# Side-chain requirements of a nanobody against a DUF86 domain-containing protein

The target is a DUF86 domain-containing protein from Rhizobiaceae.

Target sequence: MNSDRIRYLLDRIERAASEAKTMIETVDKAAFLDDIVVQRAVGMSLLMASEAAAQLIKLSPEFVAEHPDIPWNAIRGMRNRIAHEYFDINLERVWDTVKTDVPDLLSRLYLLRNWRAQGE

Starting nanobody (VHH), numbered sequentially along the chain: QVQLVESGGGVVQTGDSLMLSCTVSGHSFSKSAIGWFRQTPRKQREFVAAISPSGSSTIYGNSVKGRFTVSRDNAKNMVYLRMNSLKPEDTAVYFCAVEALLGGSLDDEDEYFYWGQGTQVTVSS

Backbone model:
């Protein structure tokens, strides 16, 4: 069982996603769209989350299959969009991702970690 | 909270038409692609159709191309699947799904974050 490495990778996904959320909490959409520094910081945080998800999928396909309420492949897929298509990235989509999807993802990760802590 | 509700399923005869609809709430609907997938008990989930955020691009699975049409009404947060010339092999539970995060390939079920509960379509011989 790779439970320590799974826990480490889950923590990295959660931390990176939480940092992206925090980075835009004090700005509005117009400010975000005009601030390349915040845009790149958010982009890097999403990239870090996607990389950790890719490592977790490789490490334990079994764990990933047991938790289908987490969109593992969609999280991993962000890596390709950010790294490959960065100059054409839709910044309004990035804003919506961090304002809507990231909080939902964080709540699902919180439930997953608390369930395992109780069951271990 | 994002919610998807499919409707319009039922029992029909071979050759009939049927229209499914999906209502999406709690999401920036107009900025997300929407997909339709179907599932039978013995097969993996199959891609049926997808539509781009604006509605300007559509793609279809090979088994339904020419018979099914996907459309959307962004003002009502609704997506539709018109199914013509139905065959017994179209019998399945049909799901709508919303692409989320940064998006991806429209025919890949793994790029869809939010899923409805599904609606049953049964096509009799």
């Amino acid at each position: 069982m790779n439970s320590d490495r799974i826990r480490y990778l889950l923590d990295r996904i959660e931390r990176a996603a939480s940092e992206a959320k925090t980075m835009i909490e004090t700005v509005d959409k117009a400010a975000f769209l005009d601030d390349i520094v915040v845009q790149r910081a958010v982009g890097m945080s999403l990239l870090m989350a996607s990389e950790a998800a890719a490592q977790l999928i490789k490490l334990s396909p079994e764990f990933v299959a047991e938790h289908p309420d987490i969109p593992w492949n969609a999280i991993r897929g962000m890596r390709n969009r950010i790294a490959h298509e960065y100059f054409d990235i839709n910044l309004e989509r990035v804003w919506d991702t961090v304002k809507t999807d990231v909080p939902d993802l964080l709540s699902r990760l919180y439930l997953l970690r608390n369930w395992r802590a109780q069951g271990e | 909270q994002v919610q998807l509700v499919e409707s319009g399923g039922g029992v029909v005869q071979t050759g009939d038409s049927l229209m499914l609809s999906c209502t999406v709430s709690g999401h920036s609907f107009s900025k997300s692609a929407i997909g339709w997938f179907r599932q039978t008990p013995r097969k993996q989930r199959e891609f049926v159709a997808a539509i781009s955020p604006s509605g300007s691009s559509t793609i279809y699975g090979n088994s339904v191309k020419g018979r099914f049409t996907v459309s959307r009404d962004n003002a009502k947060n609704m997506v539709y699947l018109r199914m013509n010339s139905l065959k017994p092999e179209d019998t399945a539970v049909y799901f709508c799904a919303v692409e989320a995060l940064l998006g991806g390939s429209l025919d890949d079920e793994d790029e869809y974050f939010y899923w409805g509960q599904g609606t049953q379509v049964t096509v009799s011989s």

All structures and mutational effects described here come from calculation, and none has been measured experimentally.

## The binder's CDR loops

The first variant combines S32→L in the binder's CDR1 with Y114→L in its CDR3, and is predicted to bind more weakly than the starting design, which remains the current lead. Neither molecule can be placed reliably on the target, so no contact accounts for the difference.

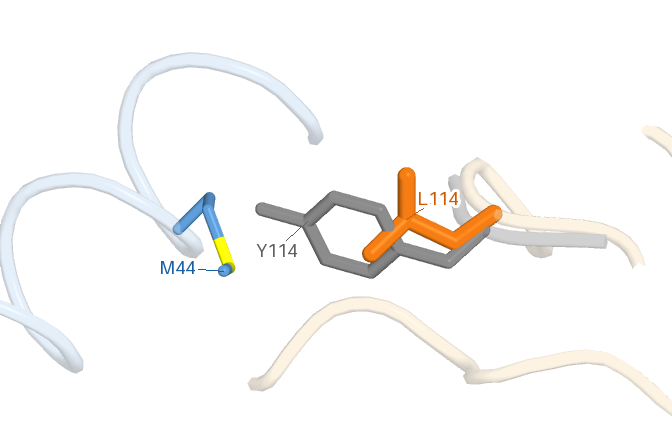
Y114→L near target M44, with the earlier binder overlaid on the new pose; in the close-ups, old side chains are gray, new ones orange and target residues blue. Dashes in these pictures mark polar contacts in a single prediction; a bond that most other predictions lack is treated as absent in the text.

The CDR3 mutation G103→L is disfavored by the calculation. Leucine adds bulk and restricts a flexible backbone, but with the binding mode uncertain before and after, either cause is conjecture.

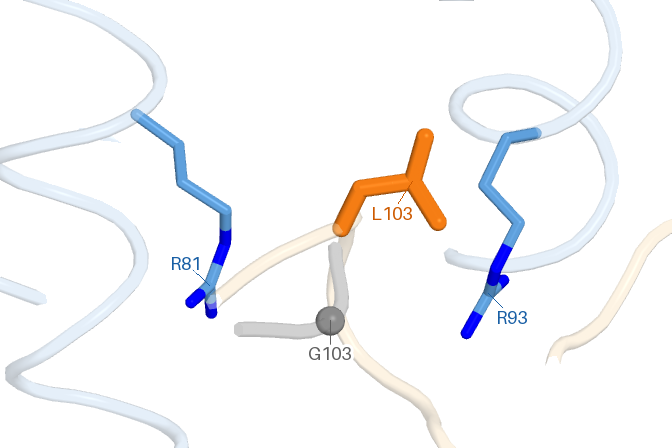
G103→L with target R81 and R93.

Pairing K31→R in CDR1 with L101→G in CDR3 weakens predicted binding. One mutation conserves a positive charge and the other removes a hydrophobic side chain; their effects cannot be separated, and the complex remains poorly defined.

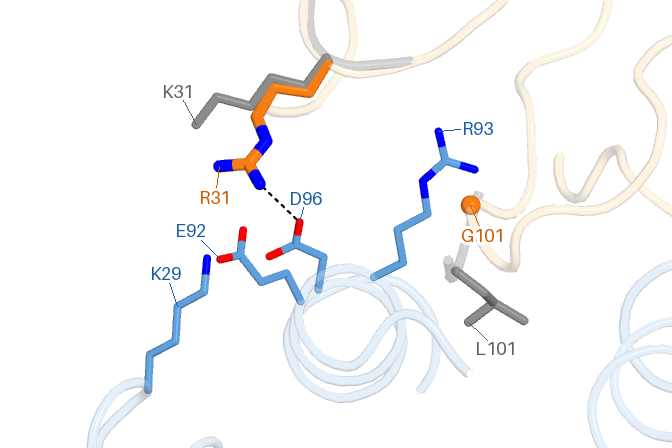
L101→G and K31→R with target K29, E92, R93 and D96, the earlier binder overlaid on the new pose.

With S54→D in CDR2 and E111→D in CDR3, predicted binding is essentially unchanged. The binder's D54 finds no consistent partner, and its D111 only grazes target R81. Neither mutation is carried forward.

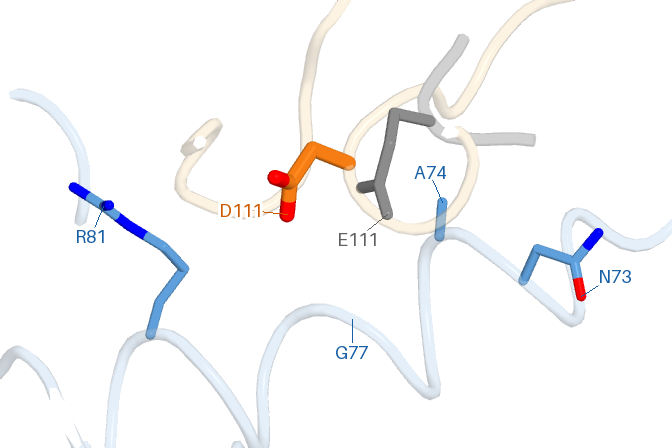
E111→D with target N73, A74, G77 and R81.

A variant carrying G104→I in CDR3 is expected to bind more weakly. A β-branched residue may suit this stretch of loop less well than glycine, although there is no dependable pose against which to check the idea.

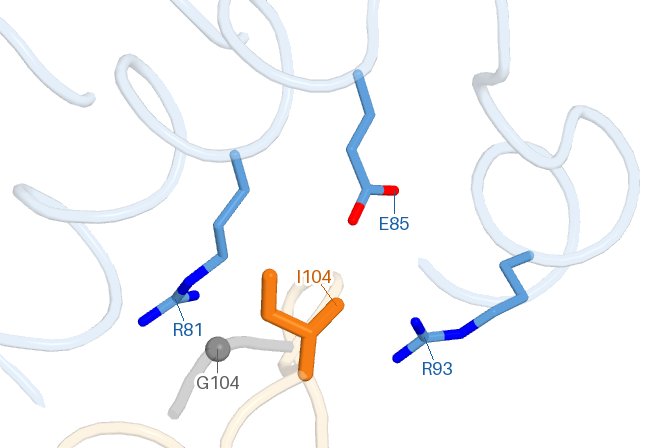
G104→I with target R81, E85 and R93.

The charge reversal E99→R in CDR3 is disfavored by the calculation. The binder's placement is again unresolved, so a preference for an acid here is plausible but not yet supported by any contact.

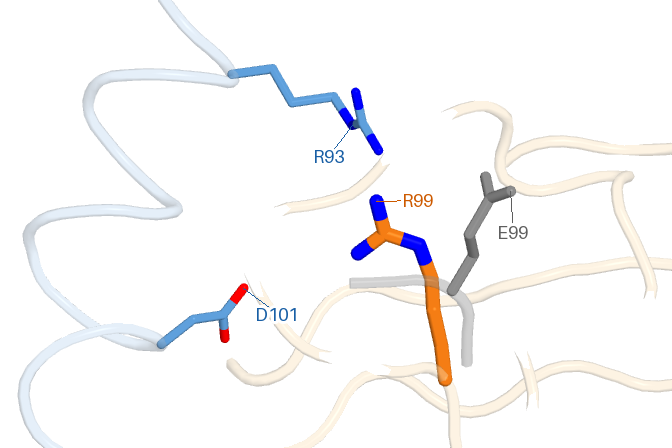
E99→R with target R93 and D101.

Introducing F113→I and Y114→D together lowers predicted affinity. The end of CDR3 loses adjacent aromatic rings, but the models are too uncertain to show whether they had served the interface.

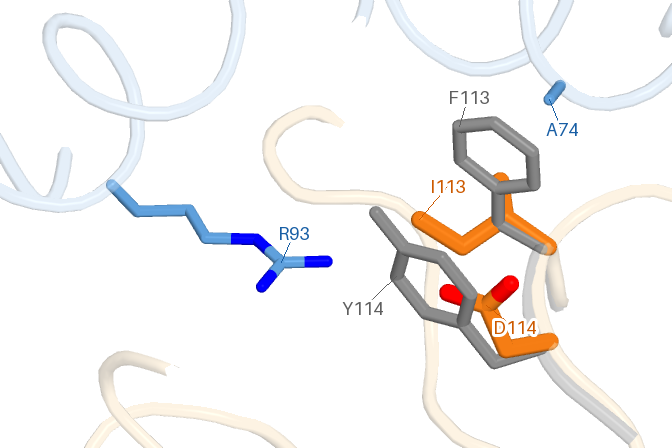
F113→I and Y114→D with target A74 and R93, the earlier binder overlaid on the new pose.

The combination of S32→E in CDR1 and L102→S in CDR3 is also predicted to bind more weakly. Both sites become more polar, and no reliable contacts are available to explain the result. The starting design is still the current lead.

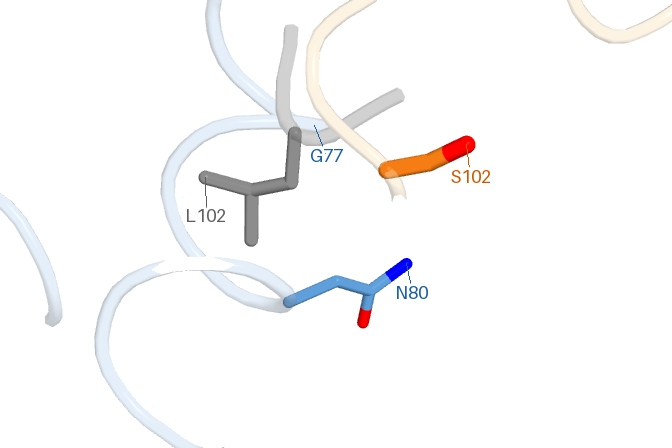
L102→S with target G77 and N80, the earlier binder overlaid on the new pose.

## CDR3 positions 101 and 113

The variant with L101→A and F113→W is predicted to bind more tightly and becomes the current lead. Unlike the starting design, it adopts a well-defined pose. The backbone of binder A101 hydrogen-bonds to target R93 and D101, and the residue rests against D96 and T97. Binder W113 lies across target P71, A74, I75, D101 and L105 and forms a hydrogen bond with D104.

Alanine may be small enough to let the main chain approach the target helix, while tryptophan offers a broad ring to a largely nonpolar patch and an NH group to its acidic edge. Because the mutations arrive together, neither can be credited alone.

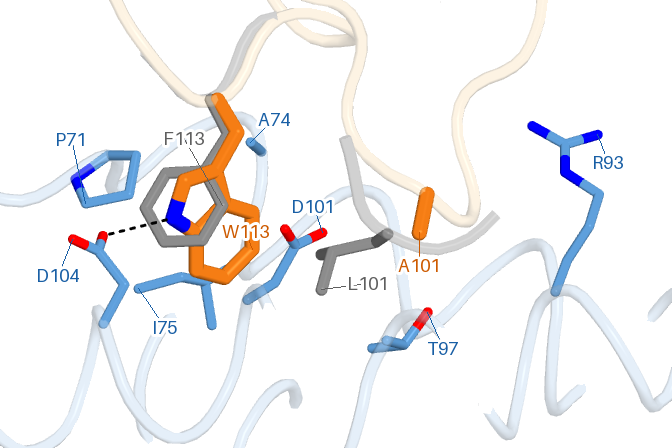
L101→A and F113→W with target P71, A74, I75, R93, T97, D101 and D104, the earlier binder overlaid on the new pose.

## CDR1 position 32, the CDR3 glycines and position 114

The single mutation S32→R is strongly favored by the calculation and joins the current lead. Serine had no persistent contact with the target, whereas arginine forms salt bridges with target D96 and D101 and a hydrogen bond with T100. Its length and positive charge probably allow CDR1 to reach an acidic helical face that serine could not.

Elsewhere, binder L102 gains packing against target M78 and V94, and the backbone of binder G103 gives up a hydrogen bond to target R93.

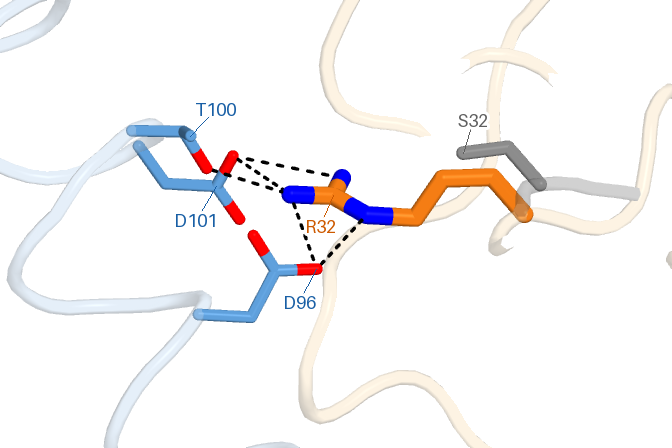
S32→R with target D96, T100 and D101.

On this new background, G103→L again gives weaker predicted binding. Leucine packs against target G77 and M78, but the glycine's backbone hydrogen bond to target R81 disappears, as does the bond from binder R32 to target T100. Both results at this position suggest that glycine permits a loop geometry worth more than added hydrophobic contact.

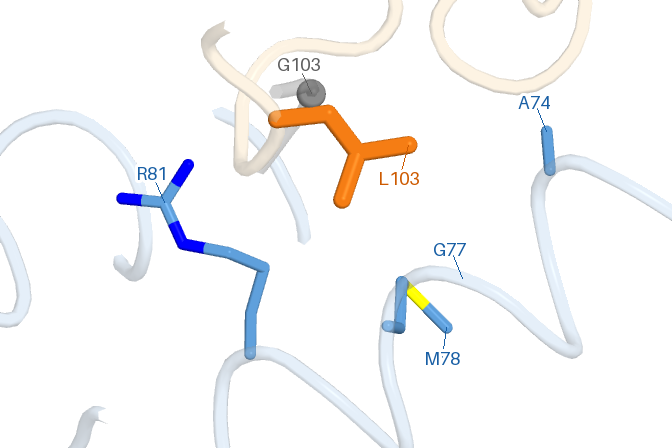
G103→L with target A74, G77, M78 and R81.

Combining R32→G with Y114→E yields a variant predicted to bind far more weakly. Its pose is no longer trustworthy. The arginine's salt bridges cannot form, and the binder also loses a tyrosine that hydrogen-bonded to target D101 and packed against D101 and D104. Removing a positive charge and adding a negative one beside these aspartates is likely to be electrostatically costly.

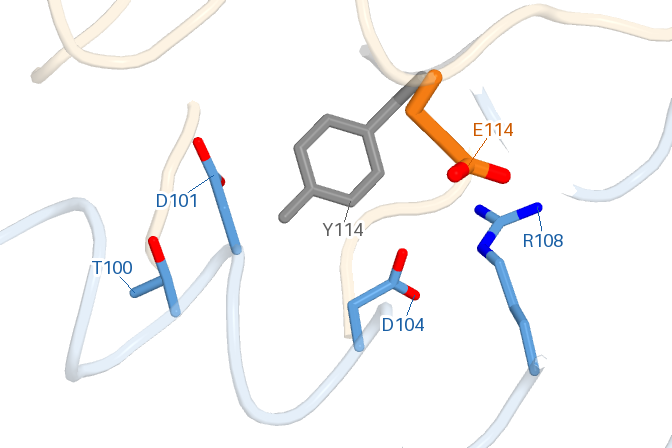
Y114→E with target T100, D101, D104 and R108, the variant overlaid on the earlier design's pose.

The pair G104→Q and Y114→L is strongly disfavored by the calculation. Where glycine only brushed target R81, glutamine packs against it and hydrogen-bonds to target E85. Leucine, however, trades the tyrosine's contacts with target D101 and D104 for packing against R108, and binder R32 loses its bond to target T100. The penalty could come from the missing tyrosine, a less flexible loop, or both.

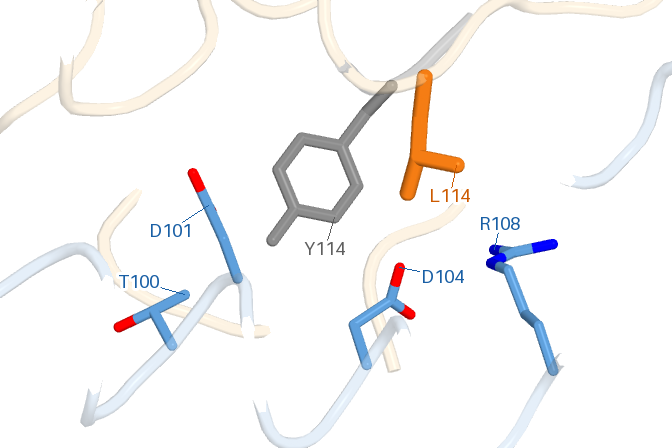
Y114→L with target T100, D101, D104 and R108.

## CDR3 positions 104 to 114 and their CDR1 neighbor

Together, S105→D and E111→Y tighten predicted binding, and both are retained in the current lead. Binder position 105 has no stable target contact as either serine or aspartate. At position 111, an unengaged glutamate gives way to a tyrosine that lies against target G77 and R81, a reasonable fit because glycine leaves room on a helix surface and arginine packs well with aromatic rings.

Binder W113 also gains contact with target M78, while R32 loses its salt bridge to target D96 and L102 its packing against target R93. The tyrosine offers a structural explanation, but no variant isolates it from an indirect effect of the aspartate.

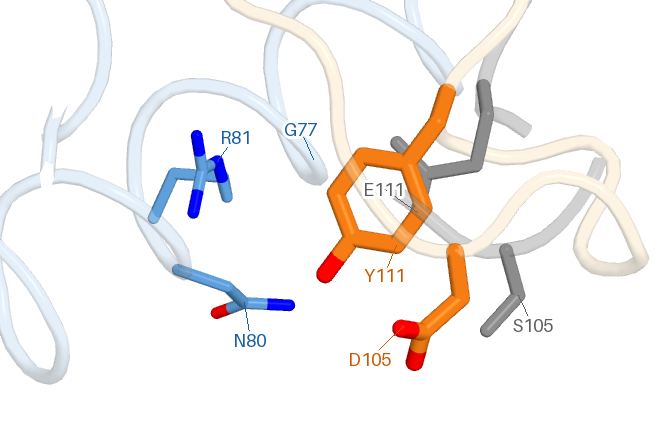
E111→Y and S105→D with target G77, N80 and R81.

The mutation G104→D sharply reduces predicted affinity. The aspartate packs against target R81, which glycine scarcely reached, but forms no salt bridge with it. Binder R32 and L102 recover their respective contacts with target D96 and R93, yet lose their hydrogen bonds to target T100 and T97, and binder W113 parts from target M78.

These scattered changes suggest a shift in how the loops sit. Variants with isoleucine, glutamine or aspartate at binder position 104 are all disfavored, consistent with a need for glycine's small size or backbone freedom.

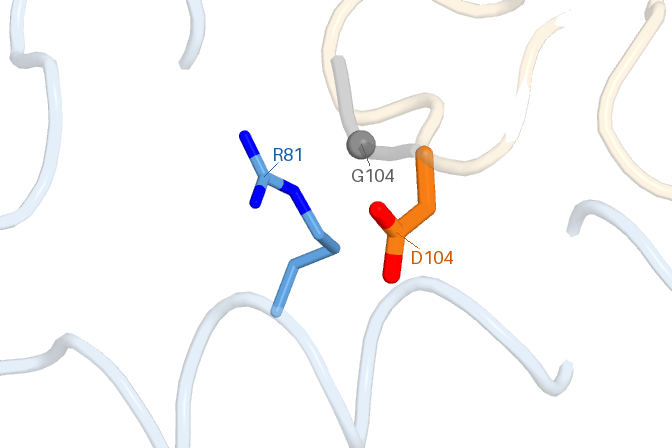
G104→D with target R81.

A variant bearing Y111→D and W113→F is expected to bind much more weakly. The aspartate forms a salt bridge with target R81 in place of the tyrosine's packing. Phenylalanine still touches target P71, A74 and D101, but no longer reaches I75, M78 or L105, and its ring cannot hydrogen-bond to D104. The backbones of binder L102 and G103 also lose their bonds to target R81. The new ion pair apparently cannot offset these losses, though each mutation's share is unknown.

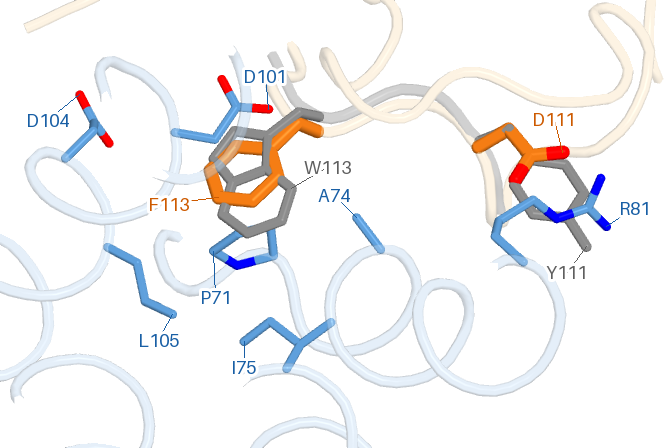
W113→F and Y111→D with target P71, A74, I75, R81, D101, D104 and L105.

When R32→Q is combined with Y114→N, the calculation strongly disfavors the result. Glutamine keeps neither the salt bridge to target D101 nor the hydrogen bond to T100. Asparagine bonds to target R108 but abandons the tyrosine's contacts with D101 and D104. Polarity alone thus seems insufficient for this pair of positions, where charge, reach and aromatic surface may all contribute.

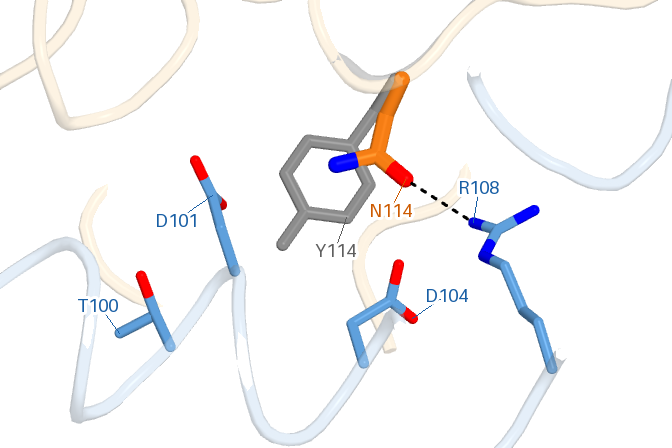
Y114→N with target T100, D101, D104 and R108.

The single mutation Y112→L leads to far weaker predicted binding. Both residues make only glancing contact with target A74, so their direct interactions do not explain the size of the effect. Neighboring binder W113 loses its packing against target M78, which suggests that Y112 may help hold CDR3 in shape.

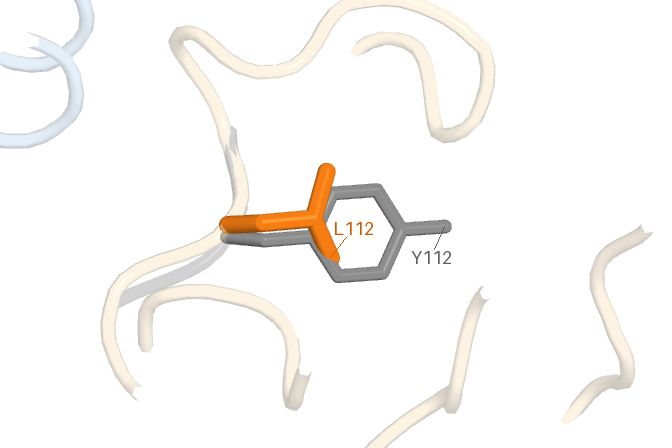
Y112→L, with no target residue near enough to be drawn.

## The assembled interface

The best design overall carries S32→R, L101→A, S105→D, E111→Y and F113→W. It has a confidently modelled interface and is predicted to bind far more tightly than the starting nanobody.

Final sequence: QVQLVESGGGVVQTGDSLMLSCTVSGHSFSKRAIGWFRQTPRKQREFVAAISPSGSSTIYGNSVKGRFTVSRDNAKNMVYLRMNSLKPEDTAVYFCAVEAALGGDLDDEDYYWYWGQGTQVTVSS

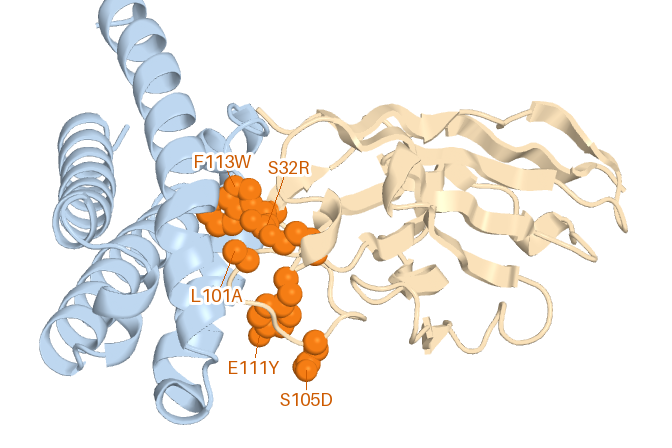
The final complex, with the target pale blue, the binder pale orange and the side chains that differ from the start as orange spheres.

Against the target's acidic helical face, the predictions favor a long, positive side chain at binder position 32, where arginine engages target T100 and D101. They also favor aromatics at binder positions 111 to 114. Y111 covers target G77 and R81, W113 spans the patch around target A74, I75, M78 and L105, and Y114 meets target D101 and D104, although the evidence for these residues comes from paired mutations. Binder Y112 appears to matter indirectly.

In the middle of CDR3, the preferred pattern is small residues around one hydrophobic side chain. Binder A101, L102 and G103 make backbone hydrogen bonds along target R81, R93, T97 and D101, while the leucine packs against target M78, I82, I89 and V94. On either side, the binder's acids E99 and D110 form salt bridges with target R93 and R76, respectively.

The calculations argue against enlarging the binder's glycines at 103 and 104, shrinking its aromatics at 111 to 114, or giving up the positive charge at 32 or the negative charge at 99. An extra contact tends not to improve predicted binding when it comes at the expense of the loop's backbone hydrogen bonds or aromatic packing.